Scientist: The target is an acylphosphatase from Staphylococcaceae: MNGKHIKVFGRVQGVGFRFFTTQLAKKHKIVGTVENVRDYVEIYASGEEKQLSQFVNGVIQGVAPASVVENYTIEDTTLDEKTKHFKTL

The starting binder is a nanobody: QVQLVESGGALVQPGGSLRLSCAASGFTVSSWNMRWYRQAPGKEREWVAGITGAGGKYDYEDSVKGRFTISRDDARNTVYLQMNSLKPEDTAVYYCAKFNKGVGWKMSLYWGQGTQVTVSS

Backbone model:
């Protein structure tokens, strides 16, 4: 299934970013993963087109109120069709 | 055109209350992360409170927790900062800020002009 591969950089670790990403994913019925990798947060996400767009917009602005996203990358990707949940890794 | 107009700053006594307003135009406040910052004389600008556009989540700098409340009125396209139990240390210019997309994959903040809050006996 079609999805997005997102990396966010800045003050994005130690501020609850993964927790708030999972909460936003539930709201928009998004499946995928969120993970702290090196100094950035990495997200794989899939869902209904409008819901996915709203989820991505929230992520790149910073889902955690105390976070500061300084930059991000987004690439199209494919998630396994069996992905049924949004997991914090 | 994006505009942020802060208002409600005043001179108040310690223990007093104020509500700051940030009237926004050119965008929908519920679609963007909005923040309050403050800058005291001779100090760097510091984050005070934030509310996310997506999810409506909010948080505060530790020194204002329990005293300050950020909120949003979508119908008026306005963000508020309710400030209670004000202290002289809260004296600053308060700025509303909107997250904005910069050039390329960069994010930046768009700032209002600020409103002065003075807490003095």
């Amino acid at each position: 299934m079609n999805g997005k591969h997102i990396k966010v950089f800045g003050r994005v670790q130690g501020v609850g970013f993964r927790f708030f990403t999972t909460q936003l994913a539930k709201k928009h019925k998004i499946v995928g993963t969120v993970e702290n990798v090196r100094d950035y947060v990495e997200i794989y996400a899939s869902g209904e087109e409008k819901q996915l767009s709203q989820f991505v917009n929230g992520v790149i602005q910073g889902v955690a109120p105390a976070s500061v996203v300084e930059n991000y990358t987004i690439e199209d990707t494919t998630l396994d069709e069996k992905t049924k949940h949004f997991k914090t890794l | 055109q994006v505009q942020l107009v802060e208002s409600g700053g005043a001179l108040v006594q310690p223990g007093g209350s104020l509500r700051l307003s940030c009237a926004a135009s050119g965008f929908t406040v519920s679609s963007w992360n909005m923040r309050w910052y403050r800058q005291a004389p001779g100090k760097e600008r510091e984050w005070v409170a934030g509310i996310t556009g997506a999810g409506g989540k909010y948080d505060y700098e530790d020194s204002v927790k329990g005293r300050f409340t950020i909120s949003r009125d979508d119908a008026r396209n306005t963000v508020y900062l309710q400030m209670n139990s004000l202290k002289p240390e809260d004296t600053a210019v308060y700025y509303c800020a909107k997250f904005n997309k910069g050039v390329g994959w960069k994010m930046s903040l768009y700032w209002g002009q600020g409103t002065q809050v003075t807490v003095s006996s």

Where do they meet?

Colleague: At the target's loop from Gly62 to Val68, the strand after it, and helix residues including Phe20, Leu24 and Gln61. The binder's CDR1 faces Gln61 and the loop backbone, CDR2 covers Pro65, and CDR3 follows the strand. Numbering is sequential along each chain rather than by an antibody scheme. All structures and outcomes here are computed, not measured.

Scientist: What does N33L do in CDR1?

Colleague: The modelled interface deteriorates. Binder Asn33 hydrogen-bonds to the backbone of target Gln61 and Gly62, which a leucine side chain cannot do. That loss is a likely cause, though the variant has no reliable pose.

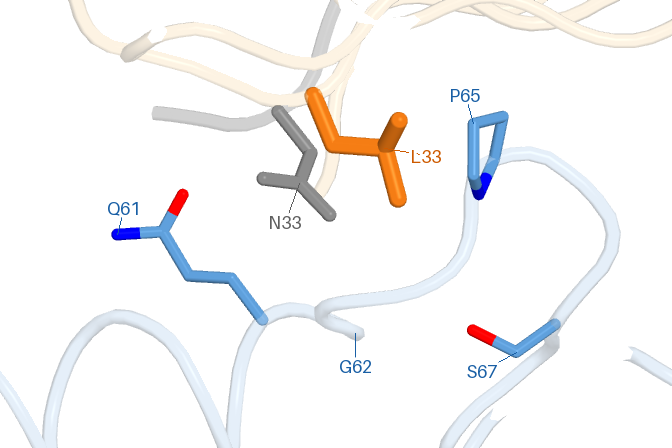
N33L near target Gln61 and Gly62, with the old side chain gray, the new one orange and target residues blue. Only one of the repeated predictions is pictured each time, with dashes for its possible hydrogen bonds; some don't hold up in repeat predictions, and the text doesn't count them.

Scientist: And N33P?

Colleague: It scores below the start. Proline lacks both the side-chain amide and a backbone NH, so it probably cannot replace asparagine's hydrogen bonding. Its placement is uncertain.

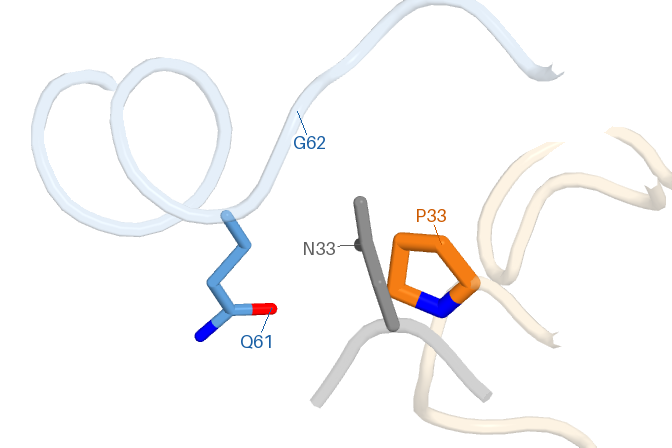
N33P beside target Gln61 and Gly62.

Scientist: What about D59F in CDR2?

Colleague: It is predicted to be deleterious. Binder Asp59 rests against target Pro65. An aromatic ring can suit proline, but no dependable pose emerges, and the contacts leave the result unexplained.

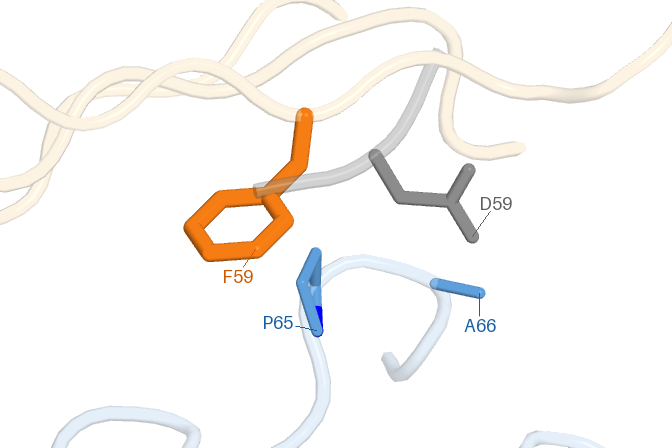
D59F with target Pro65 and Ala66.

Scientist: How does G55Y fare, also in CDR2?

Colleague: Predicted affinity falls. Binder Gly55 only grazes target Lys27, and the tyrosine variant cannot be placed confidently. The loop may need glycine's small size or backbone freedom.

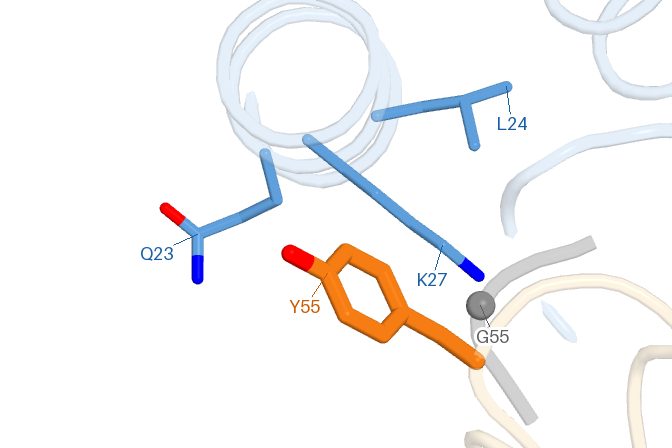
G55Y near target Gln23, Leu24 and Lys27.

Scientist: And F99R in CDR3?

Colleague: This variant scores below the start. Binder Phe99 lies against target Val68, and a long, charged side chain may suit that nonpolar neighbour poorly. Arginine's own contacts are unresolved.

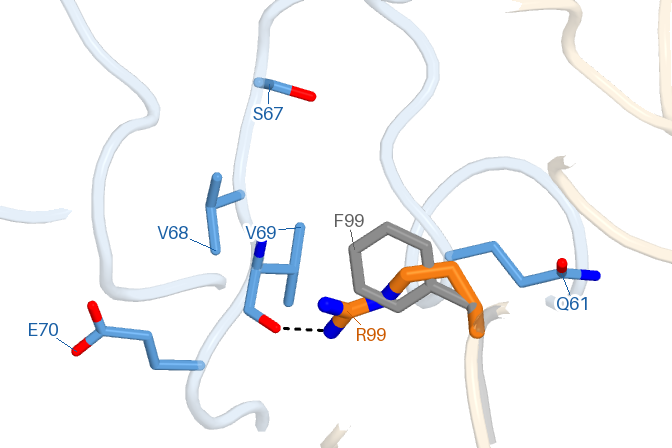
F99R with target Gln61 and Ser67 through Glu70.

Scientist: What happens with K101W in the same loop?

Colleague: The modelled interface deteriorates. Binder Lys101 just brushes target Tyr72. Tryptophan may be too bulky here, although there is no trustworthy pose to confirm it.

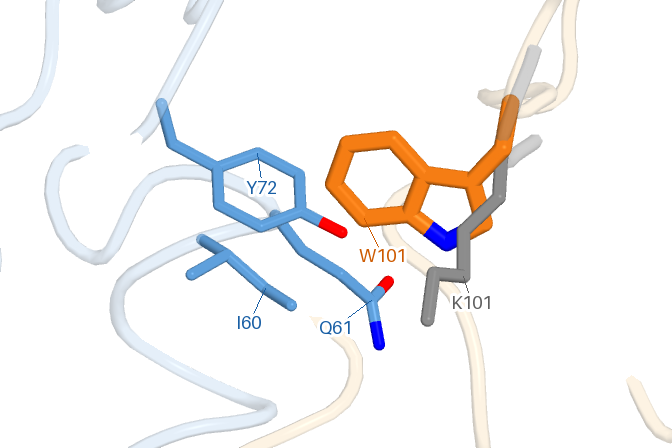
K101W near target Ile60, Gln61 and Tyr72.

Scientist: What about G50E in CDR2?

Colleague: Predicted affinity falls. Binder Gly50 makes marginal contact with target Pro65. The variant's pose is uncertain, but glutamate plausibly crowds a charge against the target loop.

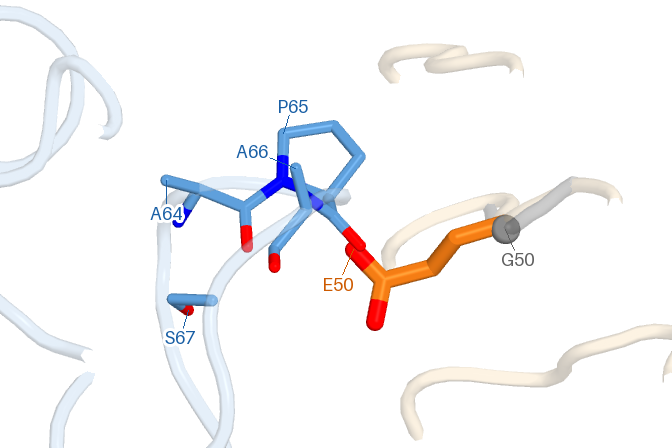
G50E laid onto the earlier design's pose, with target Ala64 through Ser67.

Scientist: And G55K?

Colleague: It is predicted to be deleterious, so the start remains the working design. No reliable pose shows whether lysine meets target Lys27. Repulsion is possible, but since tyrosine also scores lower, losing glycine is the simpler inference.

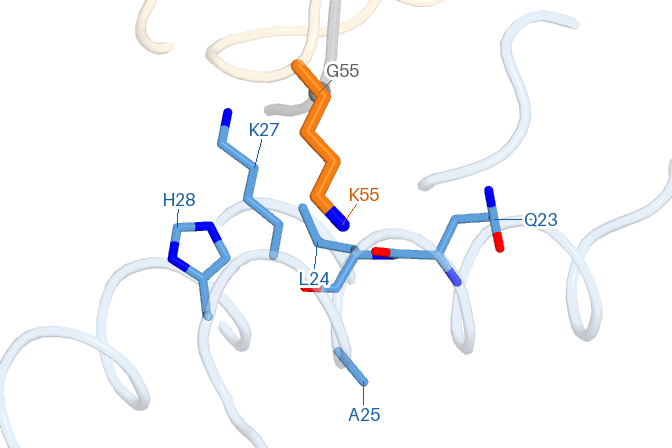
G55K laid onto the earlier design's pose, near target Leu24, Lys27 and His28.

Scientist: What does W105G do in CDR3?

Colleague: The modelled interface improves, and this becomes the working design. Binder Trp105 lies across target Tyr72, Thr73 and Ile74. Glycine gives up that packing but keeps the backbone-to-backbone hydrogen bond with Tyr72. Perhaps the ring costs more to accommodate than it returns; the contacts alone do not explain the gain.

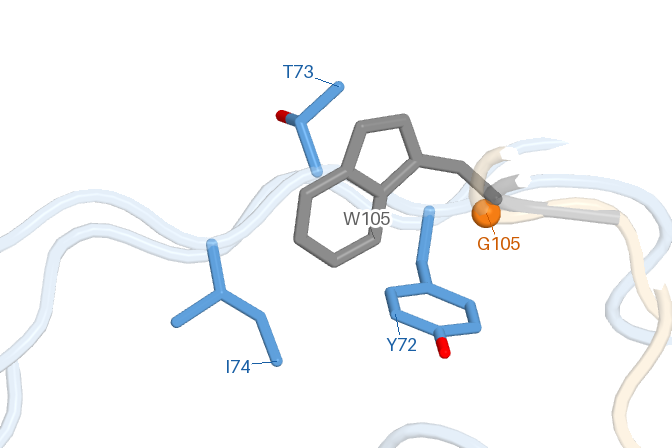
W105G with target Tyr72, Thr73 and Ile74.

Scientist: How about S31G in CDR1?

Colleague: It is predicted to be neutral and is not kept. In the working design, binder Ser31 hardly reaches target Gln61. Glycine makes a backbone hydrogen bond to it without evident benefit, and the serine side chain seems to matter little.

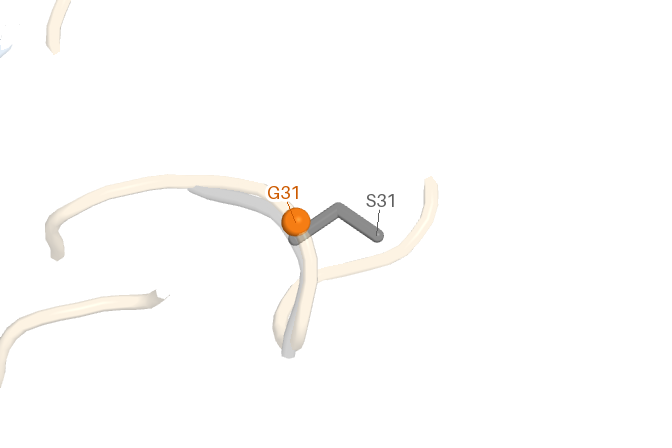
S31G, with no target residue close enough to be drawn.

Scientist: And K57F in CDR2?

Colleague: Predicted affinity rises sharply, and the mutation is carried forward. Binder Lys57 contacts target Phe20 and Pro65. Phenylalanine keeps those and adds Gln23, Leu24 and Val63, so its ring probably fills a largely hydrophobic patch between helix and loop. Elsewhere, binder Phe99 loses its packing against target Val68.

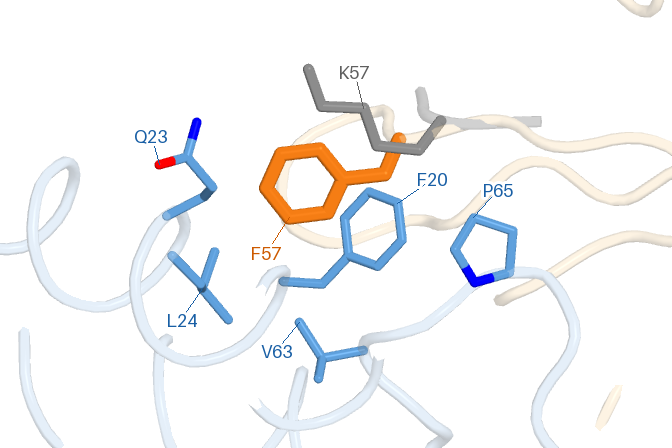
K57F with target Phe20, Gln23, Leu24, Val63 and Pro65.

Scientist: What does F99A do?

Colleague: It scores above the working design and replaces it. Binder Phe99 now only skims target Gln61, Ser67, Val68 and Val69, and alanine retains just a light touch on Gln61. Removing poorly engaged bulk may let CDR3 settle, which would also fit the result with the large arginine.

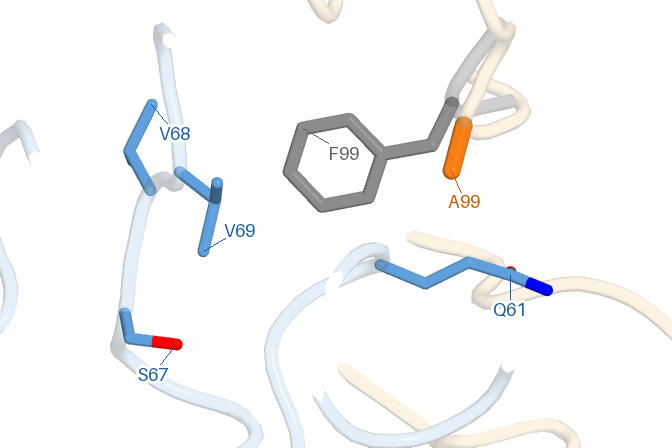
F99A near target Gln61, Ser67, Val68 and Val69.

Scientist: What about F57I?

Colleague: The modelled interface deteriorates greatly. Isoleucine still meets target Phe20 and Pro65 but loses Gln23, Leu24 and Val63. Being hydrophobic is apparently insufficient without the ring's reach and flat face.

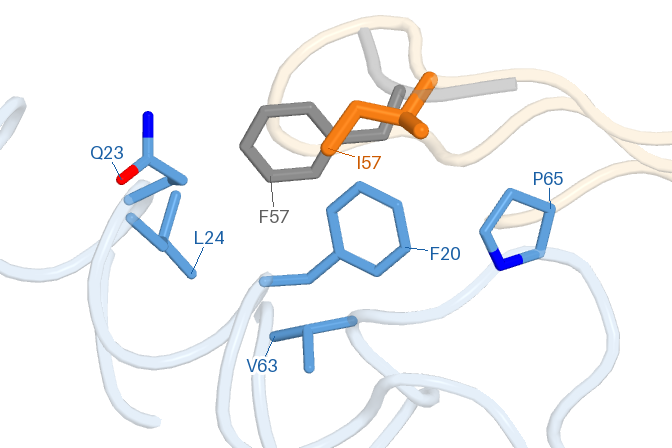
F57I with target Phe20, Gln23, Leu24, Val63 and Pro65.

Scientist: And K101V?

Colleague: It is predicted to be beneficial and joins the working design. Binder Lys101 at this stage hydrogen-bonds to target Asn57. Valine instead nestles against target Gln61, Val69 and Tyr72, with a backbone hydrogen bond to Gln61. A compact nonpolar group seems to fit where tryptophan may not.

Other binder contacts shift too. Lys106 gains packing against target Glu70, while Met107 gains contact with Val68 and a backbone pairing with Val69. In CDR1, Ser31 and Asn33 lose hydrogen bonds from their backbones to target Gln61, and Trp32 loses its packing there.

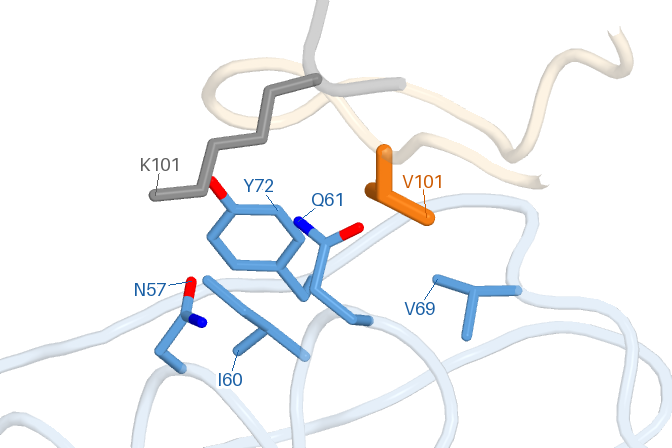
K101V with target Asn57, Gln61, Val69 and Tyr72.

Scientist: How does G102Y fare next door?

Colleague: It scores below the working design. Glycine and tyrosine alike scarcely contact target Tyr72, so the contacts offer no explanation. The loop might depend on glycine's flexibility.

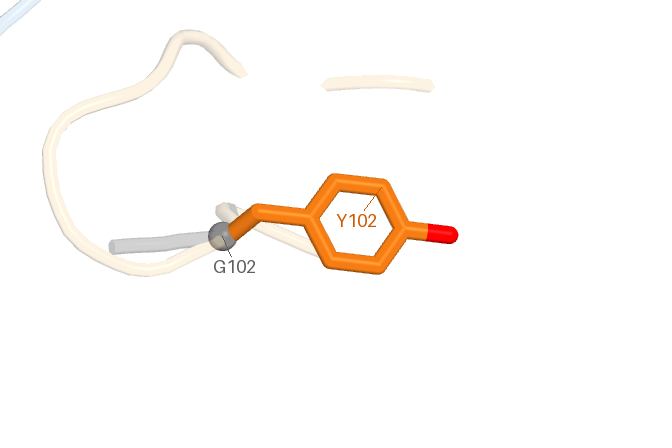
G102Y, with no target residue near enough to be drawn.

Scientist: What about T52W in CDR2?

Colleague: Predicted affinity falls steeply. Binder Thr52 sits against target Pro65, and the variant has no credible pose. Tryptophan probably overfills the space beside the target loop.

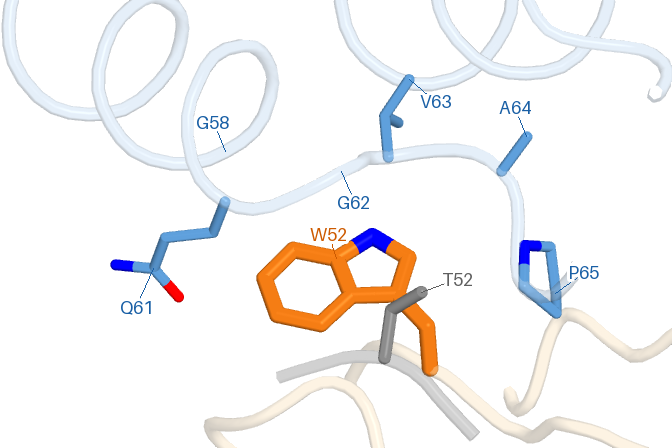
T52W near target Gly58 and Gln61 through Pro65.

Scientist: And F57V?

Colleague: It is predicted to be strongly deleterious. Like isoleucine, valine keeps only target Phe20 and Pro65, again suggesting too little reach. Binder Ser31, Trp32 and Asn33 regain their contacts with target Gln61, but Val101 loses its hold on that residue, and binder Arg35 loses its hydrogen bond to the Pro65 backbone.

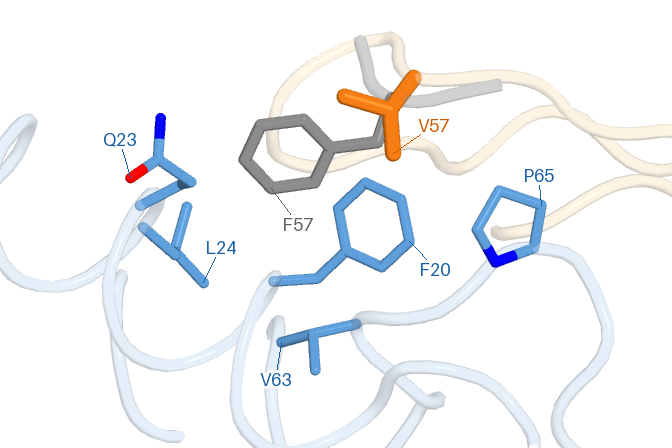
F57V with target Phe20, Gln23, Leu24, Val63 and Pro65.

Scientist: Which design ranks highest overall?

Colleague: K57F+F99A+K101V+W105G, which scores far above the start and has a confidently predicted interface. Its sequence is: QVQLVESGGALVQPGGSLRLSCAASGFTVSSWNMRWYRQAPGKEREWVAGITGAGGFYDYEDSVKGRFTISRDDARNTVYLQMNSLKPEDTAVYYCAKANVGVGGKMSLYWGQGTQVTVSS

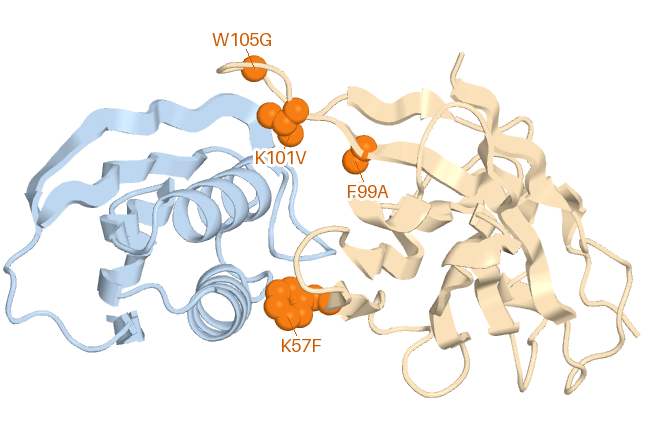
The final complex, target pale blue and binder pale orange, with side chains that differ from the start as orange spheres.

Scientist: What does this target want from a binder?

Colleague: The predictions favor phenylalanine at binder position 57, bridging the target's Phe20 helix and Pro65 loop, and compact, nonpolar valine at 101, against target Gln61, Val69 and Tyr72. They favor keeping polar Asn33, which, along with binder Arg35, hydrogen-bonds to the target backbone. Binder Trp47, Thr52 and Asp59 surround target Pro65, and Met107 pairs with the strand, though Arg35, Trp47 and Met107 are never varied.

Small residues are preferred at binder positions 99 and 105, and glycine scores above the replacements tried at 50, 55 and 102. The predictions disfavor shorter branched side chains at 57, bulky aromatics at 52, 59 or 101, arginine at 99, and leucine or proline at 33.